The target is a bacterial HEAT repeat domain-containing protein.

Target sequence: MKLSTILIGAGALALGGYVYYDYNSADSKNARELKEIEQLAPDVKAPSCFPQGLNARLFAIAISRDQRLPADLENDQTRRGMIEHDCIRGNQPATVQRAVKALGEKAVPVYAEVLEKCPVVKDEYPVYACFALDALASAGGKDSVAAMEKALTNKEKARKNVYLGALYRLMMTPGWKTVPQLAAMLPAETEWKAKELMLEYIRNHKDVAAKGELEKAYAAEQDQQEKGLIKAALLELDNPGKCVMTDEGRAENGTCRYTCHDINRWFSIPKPANAKCLLVVDPPAEVQQQQTPPVNTASPAAPAAAKQ

Starting binder sequence: MRFDDEDEVEFRFRYISYLLYKHGVPSYILFEIESLAEEVVEEVDLSKVREVLEKYGLSRFLPDL

This is the structural model for those sequences.
């Protein structure tokens, strides 16, 4: 952040401009924030898997502030679900976010080491590697990207959520991979939840340039559920402004279900007698004018998540 | 222990985000909610999350907000 940006509110005519300027500089504000963070828990020591130094200790203090999440949950299943969701999809706890902003790029080596070296222990919180993912994504830069890419090389079962979380945050990093490049990664990916995260991103961006790679992935895919998700992505690319059947090949209890992604709508119609549901339809006029009805089973966009 | 306003708003955002994901809400809605994260924390305000839920007919989740 440039020093001049901090001074916009100070005005050009202030007699104490230098003192006000220095007090409001980014470096001075960050130093005060770090002092406040340190005071939150001056007794907290960094875990043994953290590197040495003040930056690592301040990061540990910020994480310790957020430890109330597990204690405030009403049951173990919800607690585990939120920990998993936060690790994979991110959630920047306010105190950790403030610490990362105040520490700046120079703390990226701390986050990279925490991500690599801190163990993931079943049912334990905090999961330090997941906070490191959030910190790396927030800090940004080439070294942060490199650290998260290194995490993609580790497919230990205990670190599955860290692997997924690194992938998710990298996909959300501008310039990391184009949509065709992500689609090209699908055939080699062995973790089905990772395929589904990539397809979620690909479908949301609708880049026609990815069609060829999606066709290759479709041809290579052996799992019928994953194959159906790739097919839905292809149909959406080929049929802009139309609705695609969300449960390919499934027409249970006489209904066909459709998602109209371009207009943020979905609907169900009775299955035609003696016929299969059409894969692609025009959005009906009433669907274009109505609010989306509540989803009673939710979109099957993540059917593999439901298997867990 | 009691959350201050910022901590409570942040926790409720984390909780609603998880519930929508758990219930299989379509991904484009999940992305729109997730895109509000920084603003929710900066503004200490869930109003835009409420607006998104109403926009997509997800009012059944408003009590959990």
């Amino acid at each position: 952040m440039k020093l001049s940006t901090i001074l916009i509110g100070a005005g050009a005519l202030a007699l104490g401009g230098y003192v006000y300027y220095d007090y409001n500089s980014a470096d001075s504000k960050n130093a005060r924030e770090l002092k406040e963070i340190e005071q939150l828990a001056p007794d907290v020591k960094a875990p043994s898997c953290f590197p040495q130094g003040l930056n690592a200790r301040l990061f540990a203090i910020a994480i310790s502030r957020d430890q109330r999440l597990p204690a405030d949950l009403e049951n173990d299943q919800t607690r585990r679900g939120m920990i998993e969701h936060d690790c994979i999809r991110g959630n920047q706890p306010a105190t950790v976010q403030r610490a990362v902003k105040a520490l700046g790029e120079k703390a990226v080596p701390v986050y990279a080491e925490v991500l690599e070296k801190c163990p993931v222990v079943k049912d334990e919180y905090p999961v330090y590697a997941c906070f490191a993912l959030d910190a790396l994504a927030s800090a940004g830069g080439k070294d942060s990207v490199a650290a998260m890419e290194k995490a993609l090389t580790n497919k230990e079962k205990a670190r599955k959520n860290v692997y997924l979380g690194a992938l998710y945050r990298l996909m959300m990093t501008p310039g990391w991979k184009t949509v065709p490049q992500l689609a090209a990664m699908l055939p080699a990916e062995t973790e089905w939840k990772a395929k589904e995260l990539m397809l979620e991103y690909i479908r949301n961006h609708k880049d026609v340039a990815a069609k060829g790679e999606l066709e290759k992935a479709y041809a290579a895919e052996q799992d019928q559920q994953e194959k159906g998700l790739i097919k839905a992505a292809l149909l959406e690319l080929d049929n802009p402004g139309k609705c695609v059947m969300t449960d390919e090949g499934r027409a249970e209890n006489g209904t066909c279900r459709y998602t109209c992604h371009d207009i943020n709508r979905w609907f169900s119609i009775p299955k035609p007698a003696n016929a299969k549901c059409l894969l692609v339809v025009d959005p009906p006029a009433e669907v274009q004018q109505q609010q989306t009805p509540p989803v009673n089973t939710a979109s099957p966009a993540a059917p593999a998540a439901a298997k867990q | 222990m009691r959350f201050d306003d910022e901590d409570e708003v942040e926790f409720r955002f984390r909780y609603i985000s998880y519930l929508l994901y758990k219930h299989g809400v379509p991904s484009y809605i999940l992305f729109e909610i997730e895109s509000l994260a920084e603003e929710v924390v900066e503004e200490v305000d869930l109003s835009k999350v409420r607006e998104v839920l109403e926009k997509y007919g997800l009012s059944r989740f408003l009590p959990d907000l």

All structures here are computed, so every effect on binding is a prediction, not a measurement.

## Step 1: Tyr21

Tryptophan in place of Tyr21, in the binder's first helix, is predicted to strengthen binding. The tyrosine lies against target His85 and Arg89, and the larger indole keeps both while reaching Glu84. The binder shifts, giving up contacts from Glu6 to target Ala94 and from Phe31 to target Tyr201, but the broader ring probably compensates. Trp21 joins the working design.

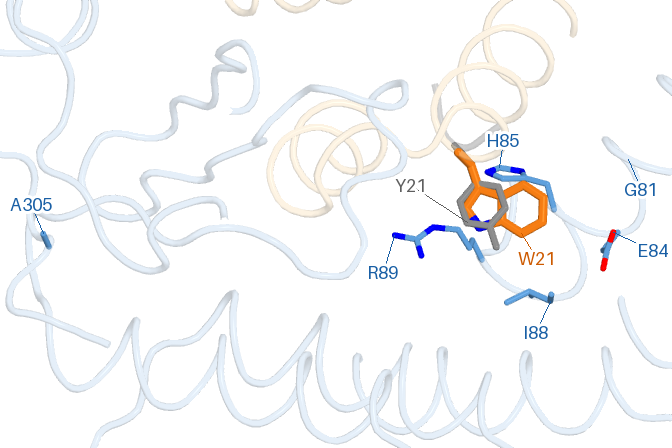
Tryptophan (orange) in place of binder Tyr21 (gray), with target Glu84, His85 and Arg89 (blue). In every panel, a dashed line is a polar contact in that particular model; the discussion ignores those that don't recur across predictions.

## Step 2: Leu30

Phenylalanine in place of Leu30, in the binder's second helix, gives a large predicted loss. Leucine only grazes target Arg89, yet the variant has no reliable bound position. The ring may fit poorly where leucine sits, though the contacts do not establish this. Leu30 stays.

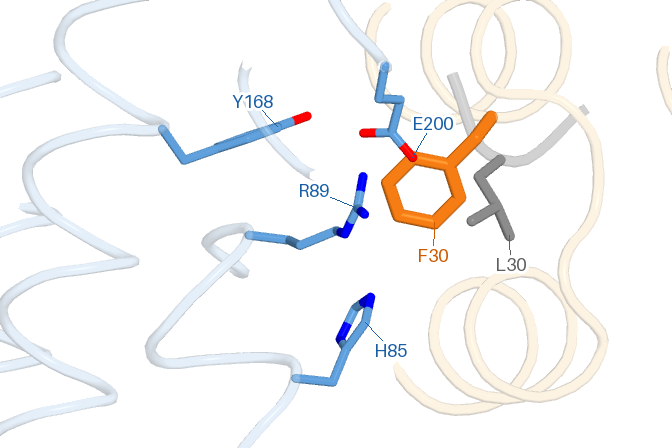
Phenylalanine in place of binder Leu30, with target His85, Arg89, Tyr168 and Glu200.

## Step 3: Tyr56

In the binder's third helix, phenylalanine in place of Tyr56 is computed to be strongly unfavorable. Both rings rest on target Asn264, and binder Phe31 even regains target Tyr201. These contacts do not explain why removing a hydroxyl costs so much. The working design keeps Tyr56.

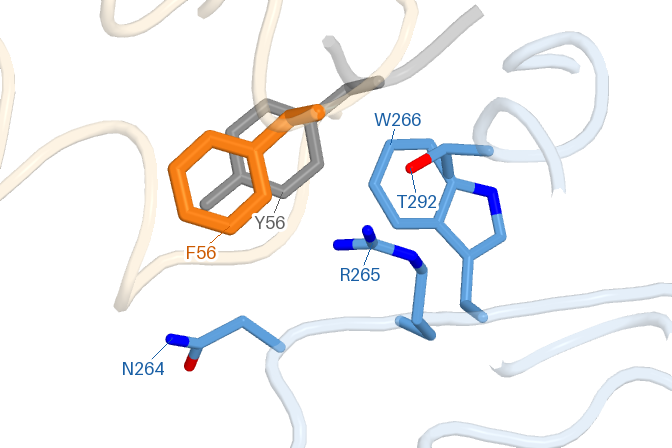
Phenylalanine in place of binder Tyr56, with target Asn264, Arg265 and Trp266.

## Step 4: Leu30

Glutamate in place of binder Leu30 is predicted to weaken binding greatly. Leucine's light touch on target Arg89 becomes a salt bridge, joined by a hydrogen bond to target His85, and binder Ser27 gains a hydrogen bond to target Glu200. However, binder Glu34 loses its own bridge to Arg89, and binder Phe31 leaves Glu200. The new carboxylate may compete for an arginine that already has a partner. The substitution is dropped.

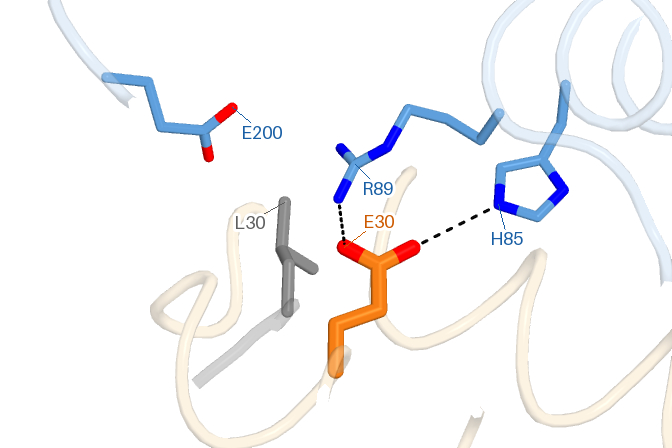
Glutamate in place of binder Leu30, with target His85, Arg89 and Glu200.

## Step 5: Pro26

Histidine in place of Pro26, in the loop before the binder's second helix, leaves predicted binding about unchanged. Proline sits against target Trp266, whereas histidine just brushes target Thr259. In the shifted pose, binder Arg2 forms salt bridges with target Glu33 and Glu36 but nears target Arg98, and binder Glu10 loses a hydrogen bond to the backbone of target Ala94. These changes may cancel out. Pro26 remains.

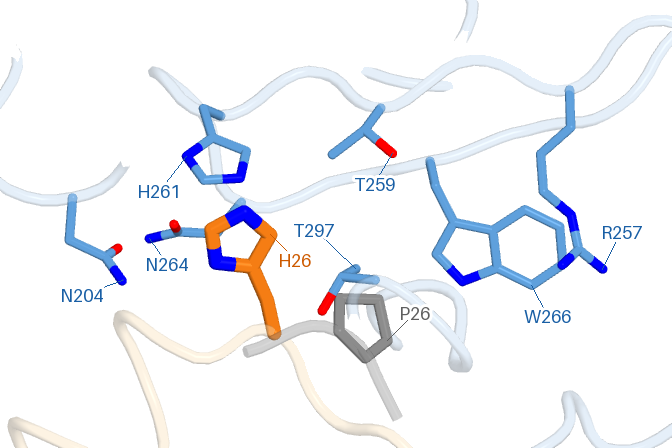
Histidine in place of binder Pro26, with target Thr259, His261 and Trp266.

## Step 6: Arg14

Tyrosine in place of Arg14, in the binder's first helix, brings a predicted loss. Arginine forms a salt bridge with target Asp86 and lies along Asn91. Tyrosine meets target Arg68 instead, as the binder moves and its Phe31 picks up target Tyr201. Losing the charge pair is the likely cost, and Arg14 is retained.

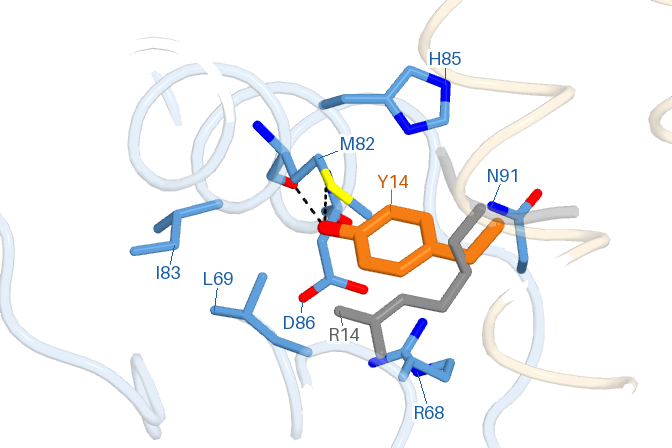
Tyrosine in place of binder Arg14, with target Arg68, Asp86 and Asn91.

## Step 7: Pro26

Arginine in place of binder Pro26 is computed to be unfavorable. It keeps the contact with target Trp266 and adds Thr259, but brings a positive charge near target Arg203. The pose shifts, setting binder Phe11 against target Leu69 and binder Leu30 against target Arg89. Repulsion may outweigh these additions, and the substitution is not kept.

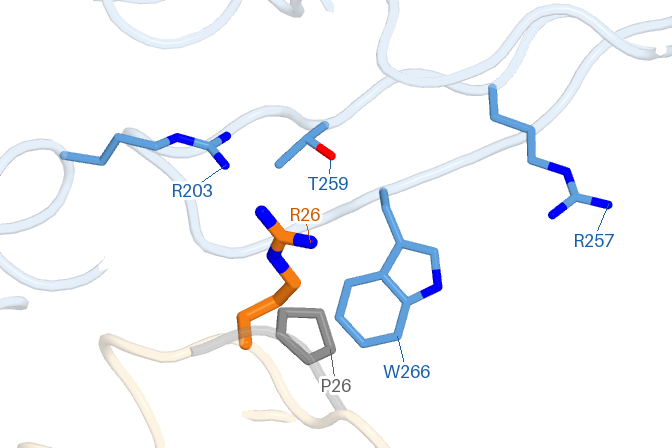
Arginine in place of binder Pro26, with target Arg203, Thr259 and Trp266.

## Step 8: Leu30

With threonine in place of binder Leu30, binding is predicted to weaken sharply. The variant cannot be placed on the target with confidence. Aromatic, acidic and small polar replacements all fare badly despite leucine's marginal contact with target Arg89, which suggests that its shape or helix preference supports the binder's structure. Leucine is kept.

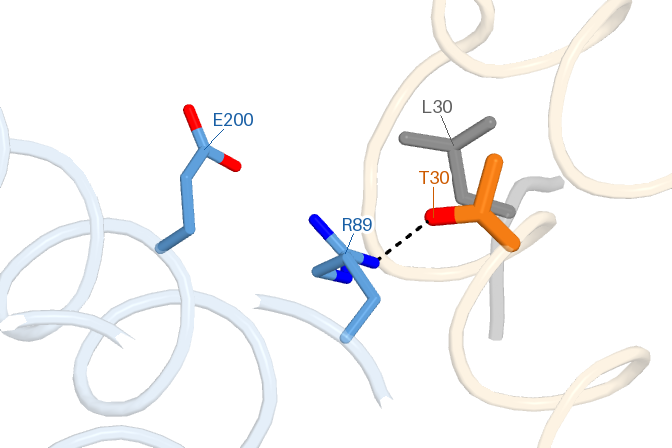
Threonine in place of binder Leu30, with target Arg89 and Glu200.

## Step 9: Ile29

Tyrosine in place of Ile29, in the binder's second helix, is predicted to weaken binding. Like isoleucine, it touches target Trp266, and it adds packing on Asn264 and hydrogen bonds to that residue's backbone and to Arg265. As the pose shifts, binder Phe11 meets target Leu69 and binder Arg14 hydrogen-bonds to the backbone of target Asp66. The richer contacts leave the loss unexplained. Ile29 stays.

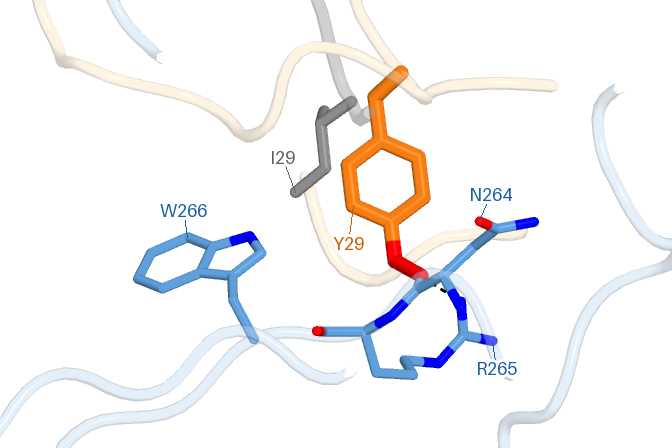
Tyrosine in place of binder Ile29, with target Asn264, Arg265 and Trp266.

## Step 10: Tyr18

Valine in place of Tyr18, in the binder's first helix, produces a large predicted loss. Tyrosine spreads across Thr78, Gly81, Met82 and His85 on a target helix, while the valine variant has no dependable pose. A short, branched side chain probably cannot cover the surface that the glycine leaves open. Tyr18 remains.

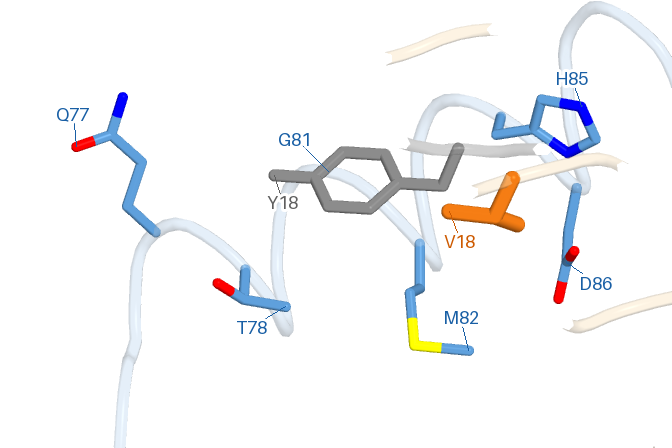
Valine in place of binder Tyr18, with target Thr78, Gly81, Met82 and His85.

## Step 11: Phe31

In the binder's second helix, asparagine in place of Phe31 is computed to be unfavorable. The ring nestles among target Tyr168, Met172, Glu200 and Asn204. Asparagine instead hydrogen-bonds to target Arg89 and Tyr168, in a shifted pose that also presses binder Leu30 against Arg89. These polar links apparently cannot replace the ring's broad packing, so Phe31 is retained.

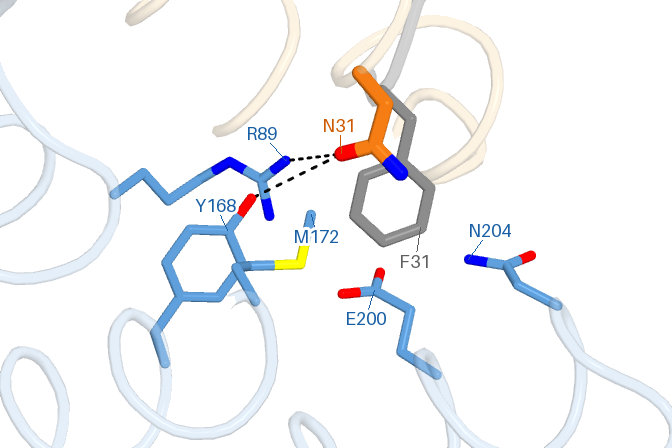
Asparagine in place of binder Phe31, with target Arg89, Tyr168, Met172, Glu200 and Asn204.

## Step 12: Gly24

Tyrosine in place of Gly24, in the loop after the binder's first helix, is predicted to weaken binding greatly. Glycine's backbone hydrogen-bonds to target Arg257, and with tyrosine no convincing complex emerges. The turn may need glycine's backbone freedom or lack room for a ring. The substitution is discarded.

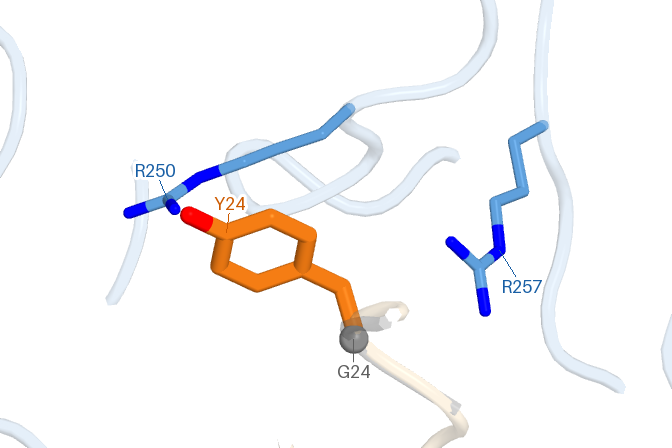
Tyrosine in place of binder Gly24, overlaid on the working design's pose, with target Arg250 and Arg257.

## Step 13: Tyr18

Leucine in place of binder Tyr18 is computed to be strongly unfavorable. As with valine, the binder's placement becomes uncertain. Hydrophobicity alone seems insufficient on the patch from target Thr78 to His85, although neither variant separates the role of tyrosine's ring from that of its hydroxyl. Tyrosine stays.

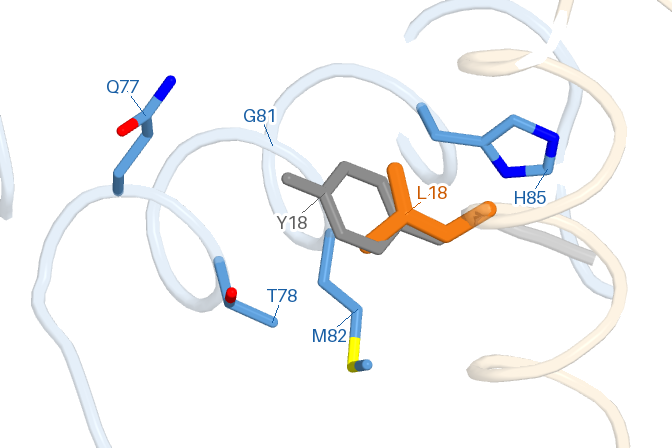
Leucine in place of binder Tyr18, with target Thr78, Gly81, Met82 and His85.

## Step 14: Pro26

Methionine in place of binder Pro26 results in a large predicted loss. There is no trustworthy pose to compare with proline's contact on target Trp266. Since histidine is tolerated, losing that contact or proline's rigidity cannot be the whole explanation. The working design keeps Pro26.

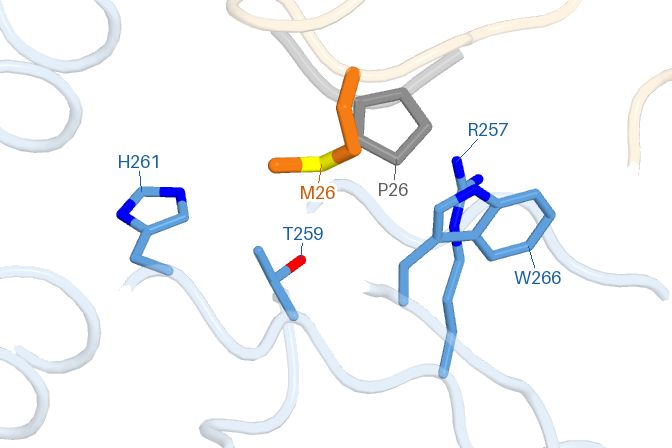
Methionine in place of binder Pro26, overlaid on the working design's pose, with target Thr259 and Trp266.

## Step 15: Asp7

Alanine in place of Asp7, in the binder's first helix, is computed to be roughly neutral. In the working design, aspartate only skims target Arg68. Alanine has no stable target partner, while binder Phe31 regains target Tyr201. The charge appears to contribute little, but removing it offers no advantage, and Asp7 remains.

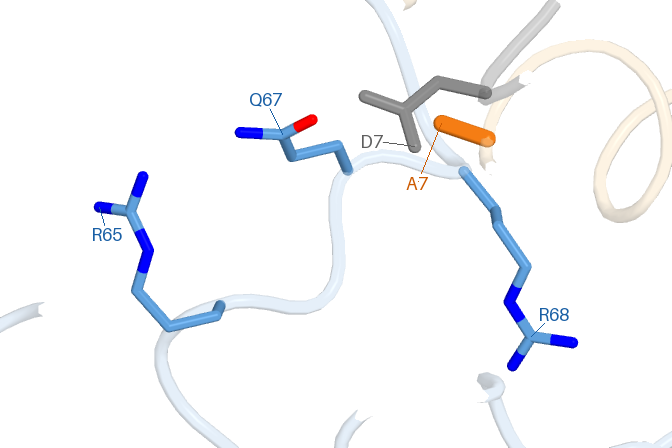
Alanine in place of binder Asp7, with target Arg65, Gln67 and Arg68.

## Step 16: Tyr28

Phenylalanine in place of Tyr28, early in the binder's second helix, gives a predicted gain. Tyrosine lies against target His261, Asn264 and Trp266 and hydrogen-bonds to the backbone of Arg265. Phenylalanine contacts target Thr259, His261, Asn264 and Arg265, and its own backbone hydrogen-bonds to target Asn204. Binder Leu30 also settles against target Arg89. Without the hydroxyl, the ring may be free to seat itself better. Phe28 is carried forward.

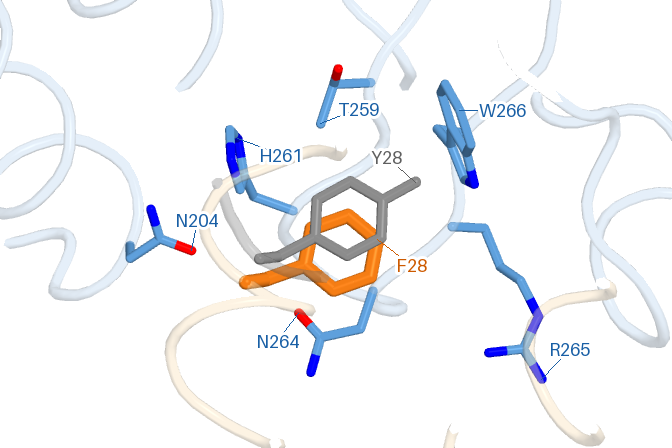
Phenylalanine in place of binder Tyr28, with target Asn204, Thr259, His261, Asn264 and Arg265.

## What the predictions favor

The best design has tryptophan in place of Tyr21 and phenylalanine in place of Tyr28. It shows a large predicted gain over the start, and its interface is modeled with confidence.

Final binder sequence: MRFDDEDEVEFRFRYISYLLWKHGVPSFILFEIESLAEEVVEEVDLSKVREVLEKYGLSRFLPDL

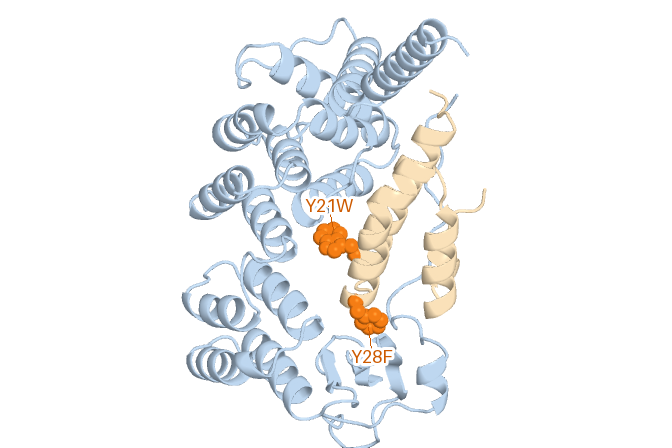
The final complex, with the target pale blue, the binder pale orange and binder Trp21 and Phe28 as orange spheres.

The predictions favor broad aromatic packing. On the binder's first helix, Tyr18 and Trp21 cover the target helix from Thr78 to Arg89. On the second, Phe28 sits by target Thr259, His261, Asn264 and Arg265, and Phe31 by target Tyr168, Met172 and Asn204. A positive charge is favored at binder position 14, where arginine pairs with target Asp66 and Asp86 in the final model. Binder Glu34 pairs with target Arg89, though it is not tested directly.

They also favor keeping binder Gly24, Ile29, Leu30 and Tyr56, whose modest contacts understate their predicted importance. Position 26 accepts proline or histidine, and position 7 aspartate or alanine.

The changes to avoid are aliphatic side chains at binder position 18, a small polar one at 31, bulk at 24, and arginine or methionine at 26. Added polar contacts are no guarantee, since those at 29, 30 and 31 accompany predicted losses. Each tyrosine needs its own judgment: removing the hydroxyl is computed to be favorable at 28 and strongly unfavorable at 56.